Client: The target is a DUF6668 family protein from Actinomycetes: MPQPSYGLPVAAASMAPHGGWLWLGCHGGAGVSSLAHAVPGGLDAERLWPAPGAFRHPVVLVCRSHAAGLTAAQTAARQWASGAVPGADLLGLVVVADAPGALPRPLKDLLQLIRGGFPRTWLAPWVDAWRLGEPPAAHLPRQLQPLRRELAHLTGRQHG

The starting antibody Fv, with heavy (HC) and light (LC) chains each numbered sequentially, is: VH: EVQLVESGGGLVQPGGSLRLSCAASGFTIRSYIIHWVRQAPGKGLEWVAKIVEFIEITYYADSVKGRFTISADTSKNTAYLQMNSLRAEDTAVYYCSRELSWDSEQISDYWGQGTLVTVSS VL: DIQMTQSPSSLSASVGDRVTITCRASQDIYIYVAWYQQKPGKAPKLLIYSSDELQSGVPSRFSGSRSGTDFTLTISSLQPEDFATYYCQQVYEGLEWTFGQGTKVEIK

Predicted structure:
């Protein structure tokens, strides 16, 4: 099976359905661990697209809100939109804040355009409580509530 | 002033082709998301395609996938819809529309006046 | 695969009437609904976004509301220029736009 010429690579072997979704970091340090604790039900696929097979695996991409992270997300969106990774059923992108405070204008502008390449986009704000060791479920950011609801709905349909 | 002007509509036989144009002024199409939406006579609005020129991504409705191609020429500030293998059900007024870039919403803030495509023997 | 079911398909009303149009989403889409007005021979015009936010230049007689997956457009006192067709749109799924079927508001 040929590997994509750019972007994230594809896993060597197919996997059986697991009932949830795959978290794919668009780059190293994307924030999958904190997300996985706050929104259980996904497997960490690291940075590998699922291999093609009889089943298309639900995927949620994850990036940080800095320029390199948003650029990595753009590259992944182009991979998926081009049909180069047919084993994936892309559910959306989570953008994890890399610092407290509002995004600078250039990054806001880039994010607005990148959102057009994804079925759904969620913003995970900076959460100081997670750094202080408080339970992630007790501090679910308001912006992640749609993510939880939609993933529960979409993975229920993927089981059927 | 922001304007979108569609052109290229007309009468065409089933199986034929047309290319629609959406000429933009007052903004740069590379910095916005452009959509095509159609409306059959007496019917509702149906989304057709979008292009995010800056990131080089296109998406299509299932009803037109494989037959229609959206593109853009930034030097002419114009988006295009190439329509091939036309069918009677493609008869509609075709609008181009600019997506408003709000933080969390993908809504339209400008539409052209439309161009009519009639597919009939 | 979000479906937007709009009702009624048409209604007749007089100038001054209160008009209510409903759009039901097939799943929870939070506040992510827009409303458009379209007059014959014209392109749609955005009225409401985020379920209840008025677009600039839209008269205050237009309002939007949400109750769960039910979204409502209300015209508090119908004016002659408000006879048109109205569409809801979901903007929760960002790959494509999904419109309701439309509601034609006619002179009684």
């Amino acid at each position: 099976m040929p590997q994509p010429s750019y972007g994230l690579p594809v896993a060597a072997a197919s996997m059986a359905p697991h009932g949830g979704w795959l978290w794919l970091g668009c780059h190293g340090g994307a924030g999958v661990s904190s997300l996985a604790h706050a929104v259980p039900g996904g497997l960490d696929a690291e940075r590998l697209w699922p291999a093609p097979g009889a089943f298309r695996h639900p995927v949620v991409l994850v990036c940080r809100s800095h320029a390199a992270g948003l650029t990595a997300a753009q590259t992944a969106a182009r991979q998926w939109a081009s049909g180069a990774v047919p084993g994936a059923d892309l559910l959306g992108l989570v953008v994890v804040a890399d610092a407290p405070g509002a995004l600078p204008r250039p990054l806001k502008d880039l994010l607005q355009l990148i959102r057009g390449g994804f079925p759904r986009t969620w913003l995970a704000p900076w959460v100081d409580a997670w750094r202080l060791g408080e339970p992630p479920a007790a501090h679910l950011p308001r912006q992640l509530q749609p993510l939880r609801r939609e993933l529960a709905h979409l993975t229920g349909r993927q089981h059927g | 002033e922001v304007q979108l002007v569609e052109s290229g509509g007309g009468l065409v036989q089933p199986g034929g082709s047309l290319r629609l144009s959406c000429a933009a002024s007052g903004f740069t199409i590379r910095s916005y998301i452009i959509h095509w939406v159609r409306q059959a006579p007496g019917k509702g609005l149906e989304w057709v395609a979008k292009i995010v020129e800056f990131i080089e991504i296109t998406y299509y409705a299932d009803s037109v996938k494989g037959r229609f191609t959206i593109s853009a020429d930034t030097s002419k500030n114009t988006a295009y819809l190439q329509m091939n293998s036309l069918r009677a059900e493609d008869t509609a007024v075709y609008y181009c529309s600019r997506e408003l870039s709000w933080d969390s919403e993908q809504i339209s803030d400008y539409w052209g006046q439309g161009t009519l495509v009639t597919v009939s023997s | 695969d979000i479906q937007m079911t709009q009702s009624p398909s048409s209604l007749s009303a007089s100038v001054g009437d209160r008009v209510t149009i409903t759009c039901r989403a097939s799943q929870d889409i939070y506040i992510y609904v827009a409303w458009y007005q379209q007059k014959p021979g014209k392109a749609p015009k955005l009225l409401i976004y985020s379920s209840d936010e008025l677009q600039s230049g839209v008269p205050s007689r237009f309002s939007g509301s949400r109750s769960g997956t039910d979204f409502t457009l209300t015209i508090s006192s119908l004016q002659p220029e408000d006879f048109a067709t109205y569409y809801c749109q979901q903007v929760y799924e960002g790959l494509e736009w999904t419109f309701g079927q439309g509601t034609k508001v006619e002179i009684k």

Consultant: All the structures and effects here are model predictions, untested by experiment.

Client: Characterise the binding outcome of LC Leu95 to Gly.

Consultant: Greatly impaired binding is predicted. In the parent, the best design so far, this CDR-L3 leucine rests against target Trp80, Phe118 and Pro119. Glycine gives no reliable binding pose, probably because it leaves that hydrophobic patch uncovered.

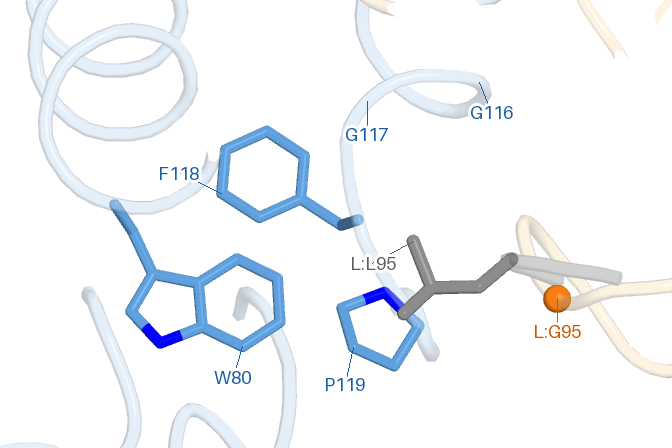
LC Leu95 to Gly near target Trp80, Phe118 and Pro119, with the old side chain gray, the new residue orange and the target's residues blue. Here and below, any dashes link polar atoms that lie close in one sampled model; the text counts only contacts that most of the models share.

Client: What's the verdict on HC Ile57 to Tyr?

Consultant: Very unfavourable, with much weaker predicted binding. Ile57, in CDR-H2, lies along a target helix at Ala77, Arg78 and Ala81. The variant cannot be placed with confidence. Small alanines let a partner come close, so a long aromatic side chain may lack room.

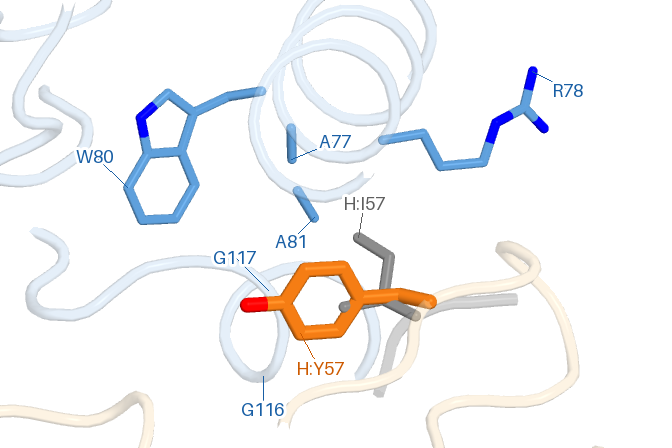
HC Ile57 to Tyr beside target Ala77, Arg78 and Ala81.

Client: Would the HC Tyr32 to Ile variant hurt the binder's grip on the target?

Consultant: No, predicted binding holds about steady. Either residue at this CDR-H1 position only grazes target Leu113, so the ring seems to add little. The parent stays.

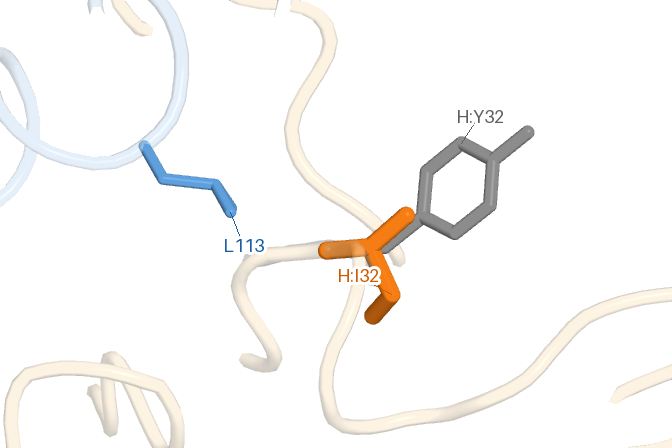
HC Tyr32 to Ile near target Leu113.

Client: Does LC Leu95 to Glu make this binder stickier to the target?

Consultant: No, it is predicted to be far less sticky. Leucine's contacts with target Trp80, Phe118 and Pro119 give way to an uncertain pose. Burying a carboxylate against nonpolar groups means shedding water with little in return, which may explain the loss.

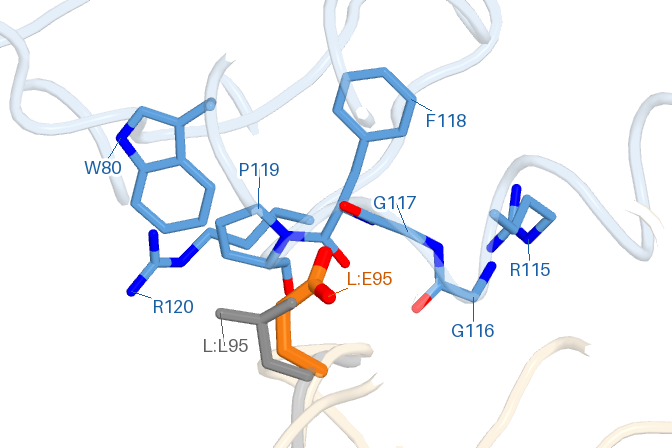
LC Leu95 to Glu, overlaid on the parent's pose, with target Trp80, Phe118 and Pro119.

Client: Characterise the binding outcome of HC Glu105 to Tyr.

Consultant: Essentially unchanged binding is predicted. This CDR-H3 residue only brushes target Arg115, before and after. The glutamate forms no salt bridge, so its charge is presumably dispensable. The mutation is not kept.

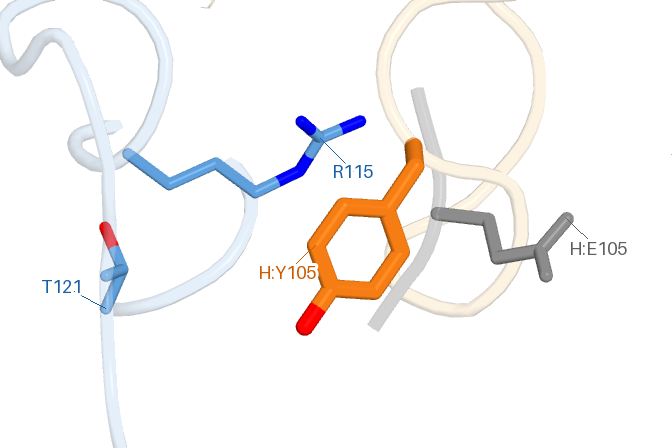
HC Glu105 to Tyr near target Arg115 and Thr121.

Client: What's the verdict on HC Asp103 to Gln?

Consultant: Neutral, with predicted binding about the same. Asp103, in CDR-H3, has backbone hydrogen bonds with target Gln112 and Arg115, whereas glutamine only skims Gln112. The contacts don't explain why losing those bonds costs so little. The parent stays.

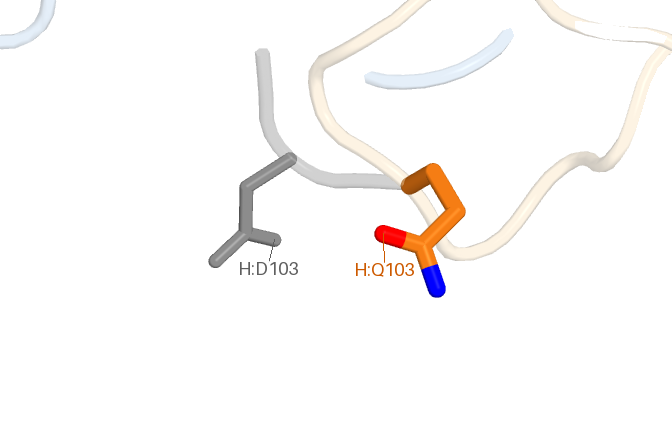
HC Asp103 to Gln, with the parent overlaid on the new pose and no target residue close enough to draw.

Client: Would the LC Tyr92 to Phe variant hurt the binder's grip on the target?

Consultant: No, it is predicted to improve it. In CDR-L3, tyrosine makes only glancing contact with target Pro119, Arg120 and Glu150. Phenylalanine settles against Glu150, His153 and Leu154 on a target helix. Without a hydroxyl to accommodate, the ring can probably bury itself more fully. This candidate becomes the parent.

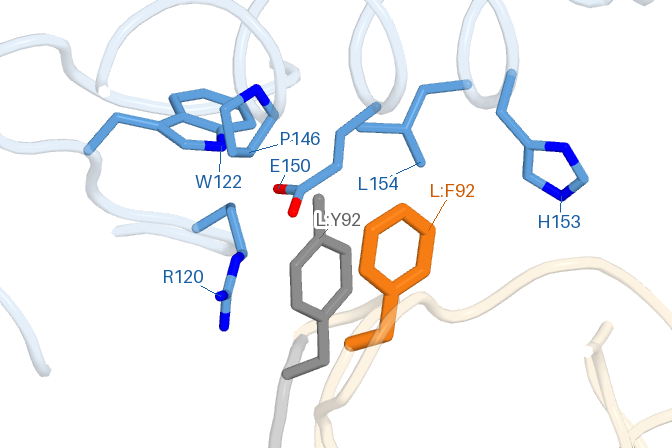
LC Tyr92 to Phe among target Arg120, Glu150, His153 and Leu154.

Client: Does LC Leu95 to Phe make this binder stickier to the target?

Consultant: No, far less sticky, according to the prediction. No dependable pose emerges to replace leucine's fit against target Trp80, Phe118 and Pro119. Phenylalanine is hydrophobic too, so size and shape apparently matter as well.

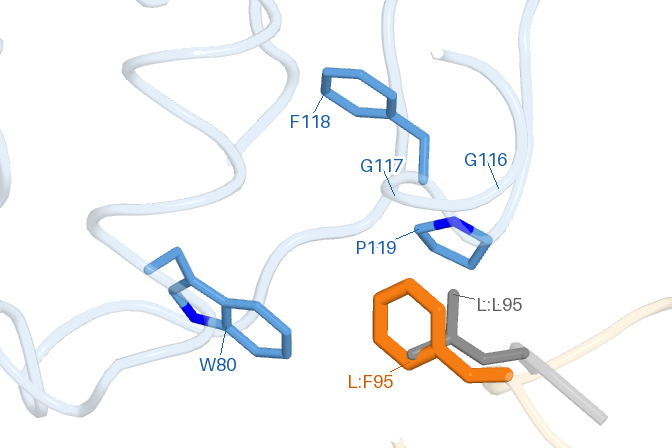
LC Leu95 to Phe beside target Trp80, Phe118 and Pro119.

Client: Characterise the binding outcome of HC Phe54 to Tyr.

Consultant: Severely impaired binding is expected. The parent's CDR-H2 phenylalanine leans on target Leu113, while tyrosine leaves the pose in doubt. The only addition is a hydroxyl, which may be crowded or lack a polar partner here.

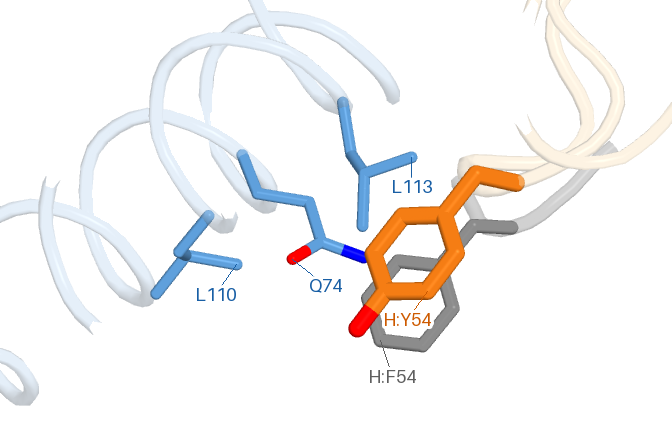
HC Phe54 to Tyr near target Gln74, Leu110 and Leu113.

Client: What's the verdict on HC Ile57 to Tyr in the current parent?

Consultant: Very unfavourable again, with far weaker binding predicted. Isoleucine still meets target Ala77, Arg78 and Ala81, and tyrosine still yields no trustworthy pose. LC Phe92 does not seem to relieve the likely crowding.

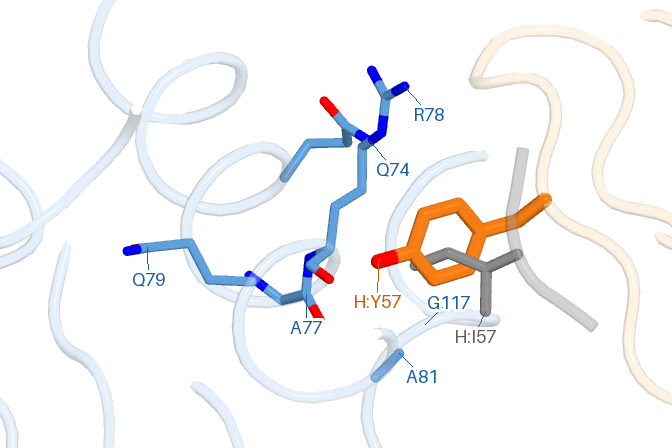
HC Ile57 to Tyr with target Ala77, Arg78 and Ala81.

Client: Would the LC Leu95 to Asp variant hurt the binder's grip on the target?

Consultant: Yes, it is predicted to weaken binding greatly, and the pose becomes unreliable. Aspartate branches like leucine but brings a charge to target Trp80, Phe118 and Pro119. Taken with glycine, glutamate and phenylalanine, this suggests the patch needs both leucine's shape and its nonpolar character.

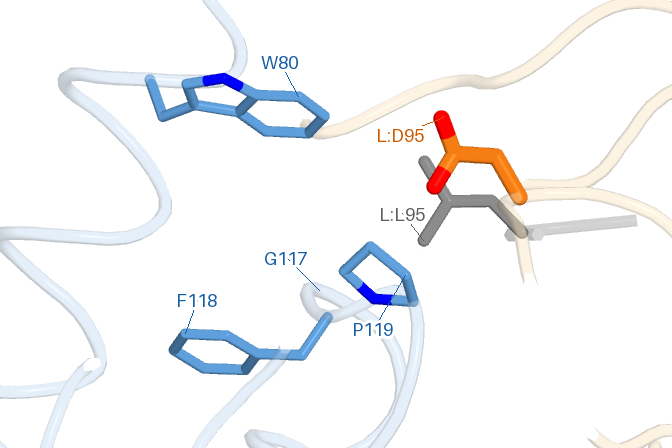
LC Leu95 to Asp, overlaid on the parent's pose, with target Trp80, Phe118 and Pro119.

Client: Does LC Gly94 to Pro make this binder stickier to the target?

Consultant: No, it is modelled as much less sticky. The parent's glycine only lightly meets target Pro119, yet proline leaves no convincing pose. Proline restricts the backbone and removes its amide hydrogen, so it may distort CDR-L3 right beside LC Leu95.

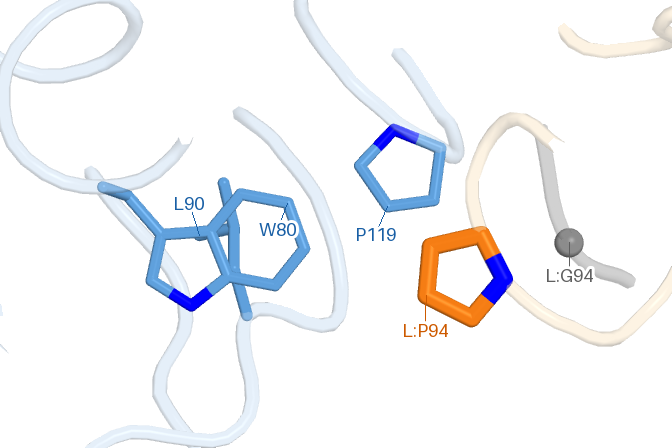
LC Gly94 to Pro near target Trp80, Leu90 and Pro119.

Client: Characterise the binding outcome of HC Tyr32 to Ala.

Consultant: Predicted binding is about unchanged. Alanine, like tyrosine and isoleucine, has only marginal contact with target Leu113, so side-chain size appears unimportant here. Tyr32 stays.

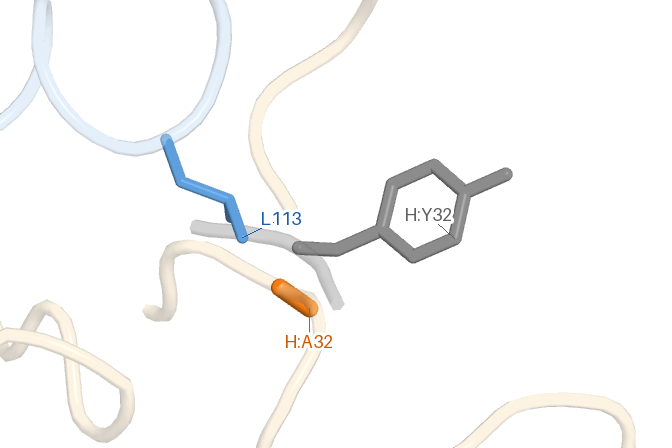
HC Tyr32 to Ala near target Leu113.

Client: What's the verdict on LC Gly94 to Val?

Consultant: Strongly unfavourable, with much weaker computed binding. Where glycine hardly reaches target Pro119, valine presses against it and forms a backbone-to-backbone hydrogen bond, so the contacts don't explain the loss. Since proline also fares badly, the loop may need a conformation that glycine adopts most easily.

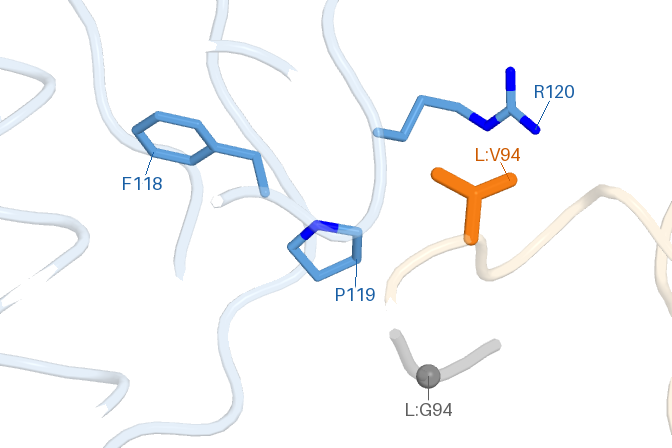
LC Gly94 to Val, with the parent overlaid on the new pose, beside target Phe118, Pro119 and Arg120.

Client: Would the HC Lys50 to Tyr variant hurt the binder's grip on the target?

Consultant: Yes, predicted binding drops sharply. Lys50, in CDR-H2, hydrogen-bonds to the backbone of target Gly116, and the tyrosine variant finds no clear pose. Exposed carbonyls at a helix end suit a flexible, positively charged donor, which a rigid ring probably cannot replace.

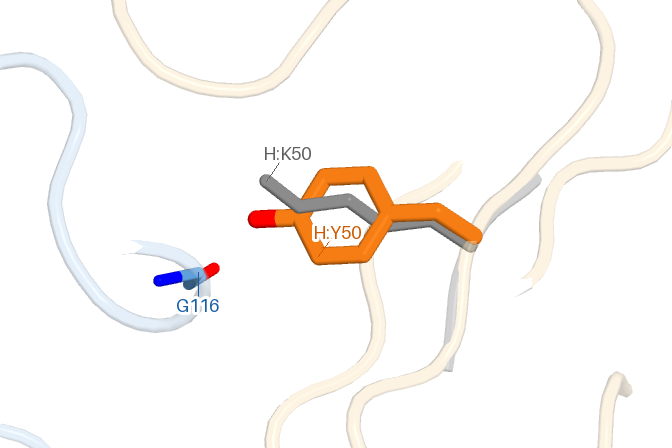
HC Lys50 to Tyr, overlaid on the parent's pose, with target Gly116.

Client: Does LC Tyr30 to Phe make this binder stickier to the target?

Consultant: Yes, it is predicted to be much stickier. This CDR-L1 tyrosine only skirts target Arg149 and Glu150, whereas phenylalanine nestles against both and His153. Elsewhere, LC Gln27 gains a hydrogen bond and close contact with target Arg157, and LC Phe92 now lies against target Arg120. Removing the hydroxyl plausibly lets the light chain seat more snugly. This becomes the parent.

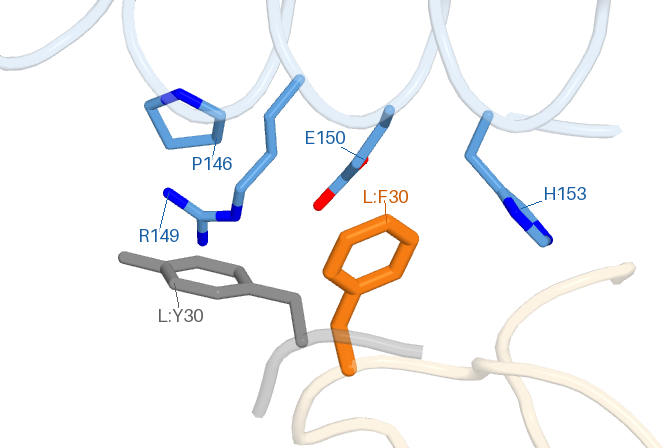
LC Tyr30 to Phe among target Arg149, Glu150 and His153.

Client: Characterise the binding outcome of HC Ile55 to Phe.

Consultant: Impaired binding is predicted. Ile55, in CDR-H2, contacts target Gln74 and Ile114. Phenylalanine keeps both and adds Leu110 and Leu113, so contacts alone don't account for the decline. The ring may crowd its neighbour HC Phe54. The parent stays.

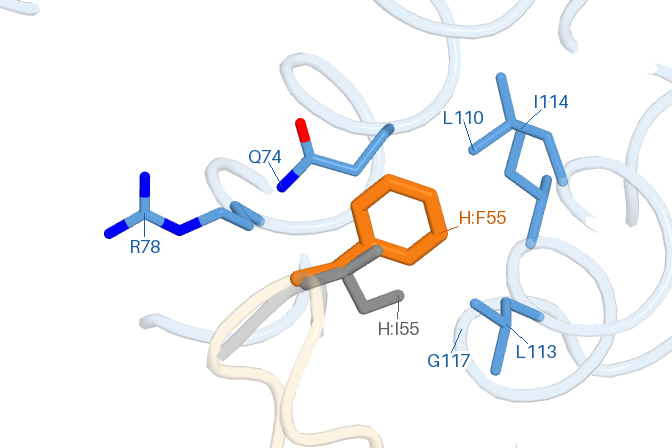
HC Ile55 to Phe among target Gln74, Leu110, Leu113 and Ile114.

Client: Which design comes out best overall?

Consultant: The one carrying LC Tyr92 to Phe and LC Tyr30 to Phe, predicted to bind far better than the start and with a confidently modelled interface: VH: EVQLVESGGGLVQPGGSLRLSCAASGFTIRSYIIHWVRQAPGKGLEWVAKIVEFIEITYYADSVKGRFTISADTSKNTAYLQMNSLRAEDTAVYYCSRELSWDSEQISDYWGQGTLVTVSS VL: DIQMTQSPSSLSASVGDRVTITCRASQDIFIYVAWYQQKPGKAPKLLIYSSDELQSGVPSRFSGSRSGTDFTLTISSLQPEDFATYYCQQVFEGLEWTFGQGTKVEIK

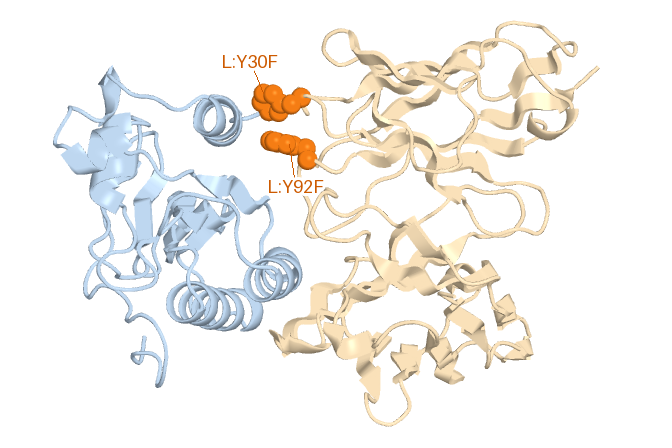
The final complex, with the target pale blue, the binder pale orange and the side chains that differ from the start as orange spheres.

Client: What does this target want from a binder?

Consultant: The predictions favor LC Phe30 and Phe92, rings without hydroxyls, against the target helix spanning Arg149 to Leu154. Polar contacts surround them in the final model: LC Tyr32 hydrogen-bonds to target Arg120 and Glu150, LC Gln27 to His153 and Arg157, and LC Glu93 forms a salt bridge with Arg157. Those three binder positions are not varied, so their importance is uncertain.

The models also favor LC Leu95 against target Trp80, Phe118 and Pro119, with a flexible LC Gly94 beside it. In CDR-H2, they prefer Lys50 as a donor to target Gly116, Phe54 against target Leu110 and Leu113, and compact isoleucines at 55 and 57 against the target helices. HC Tyr59 adds contact with target Trp80, Ala81 and Gly117, while HC positions 32, 103 and 105 tolerate the mutations tried without benefit.

On these predictions, avoid glycine, acids or phenylalanine at LC 95, proline or valine at LC 94, tyrosine at HC 50, 54 or 57, and phenylalanine at HC 55. Extra bulk and extra contacts do not by themselves improve predicted binding.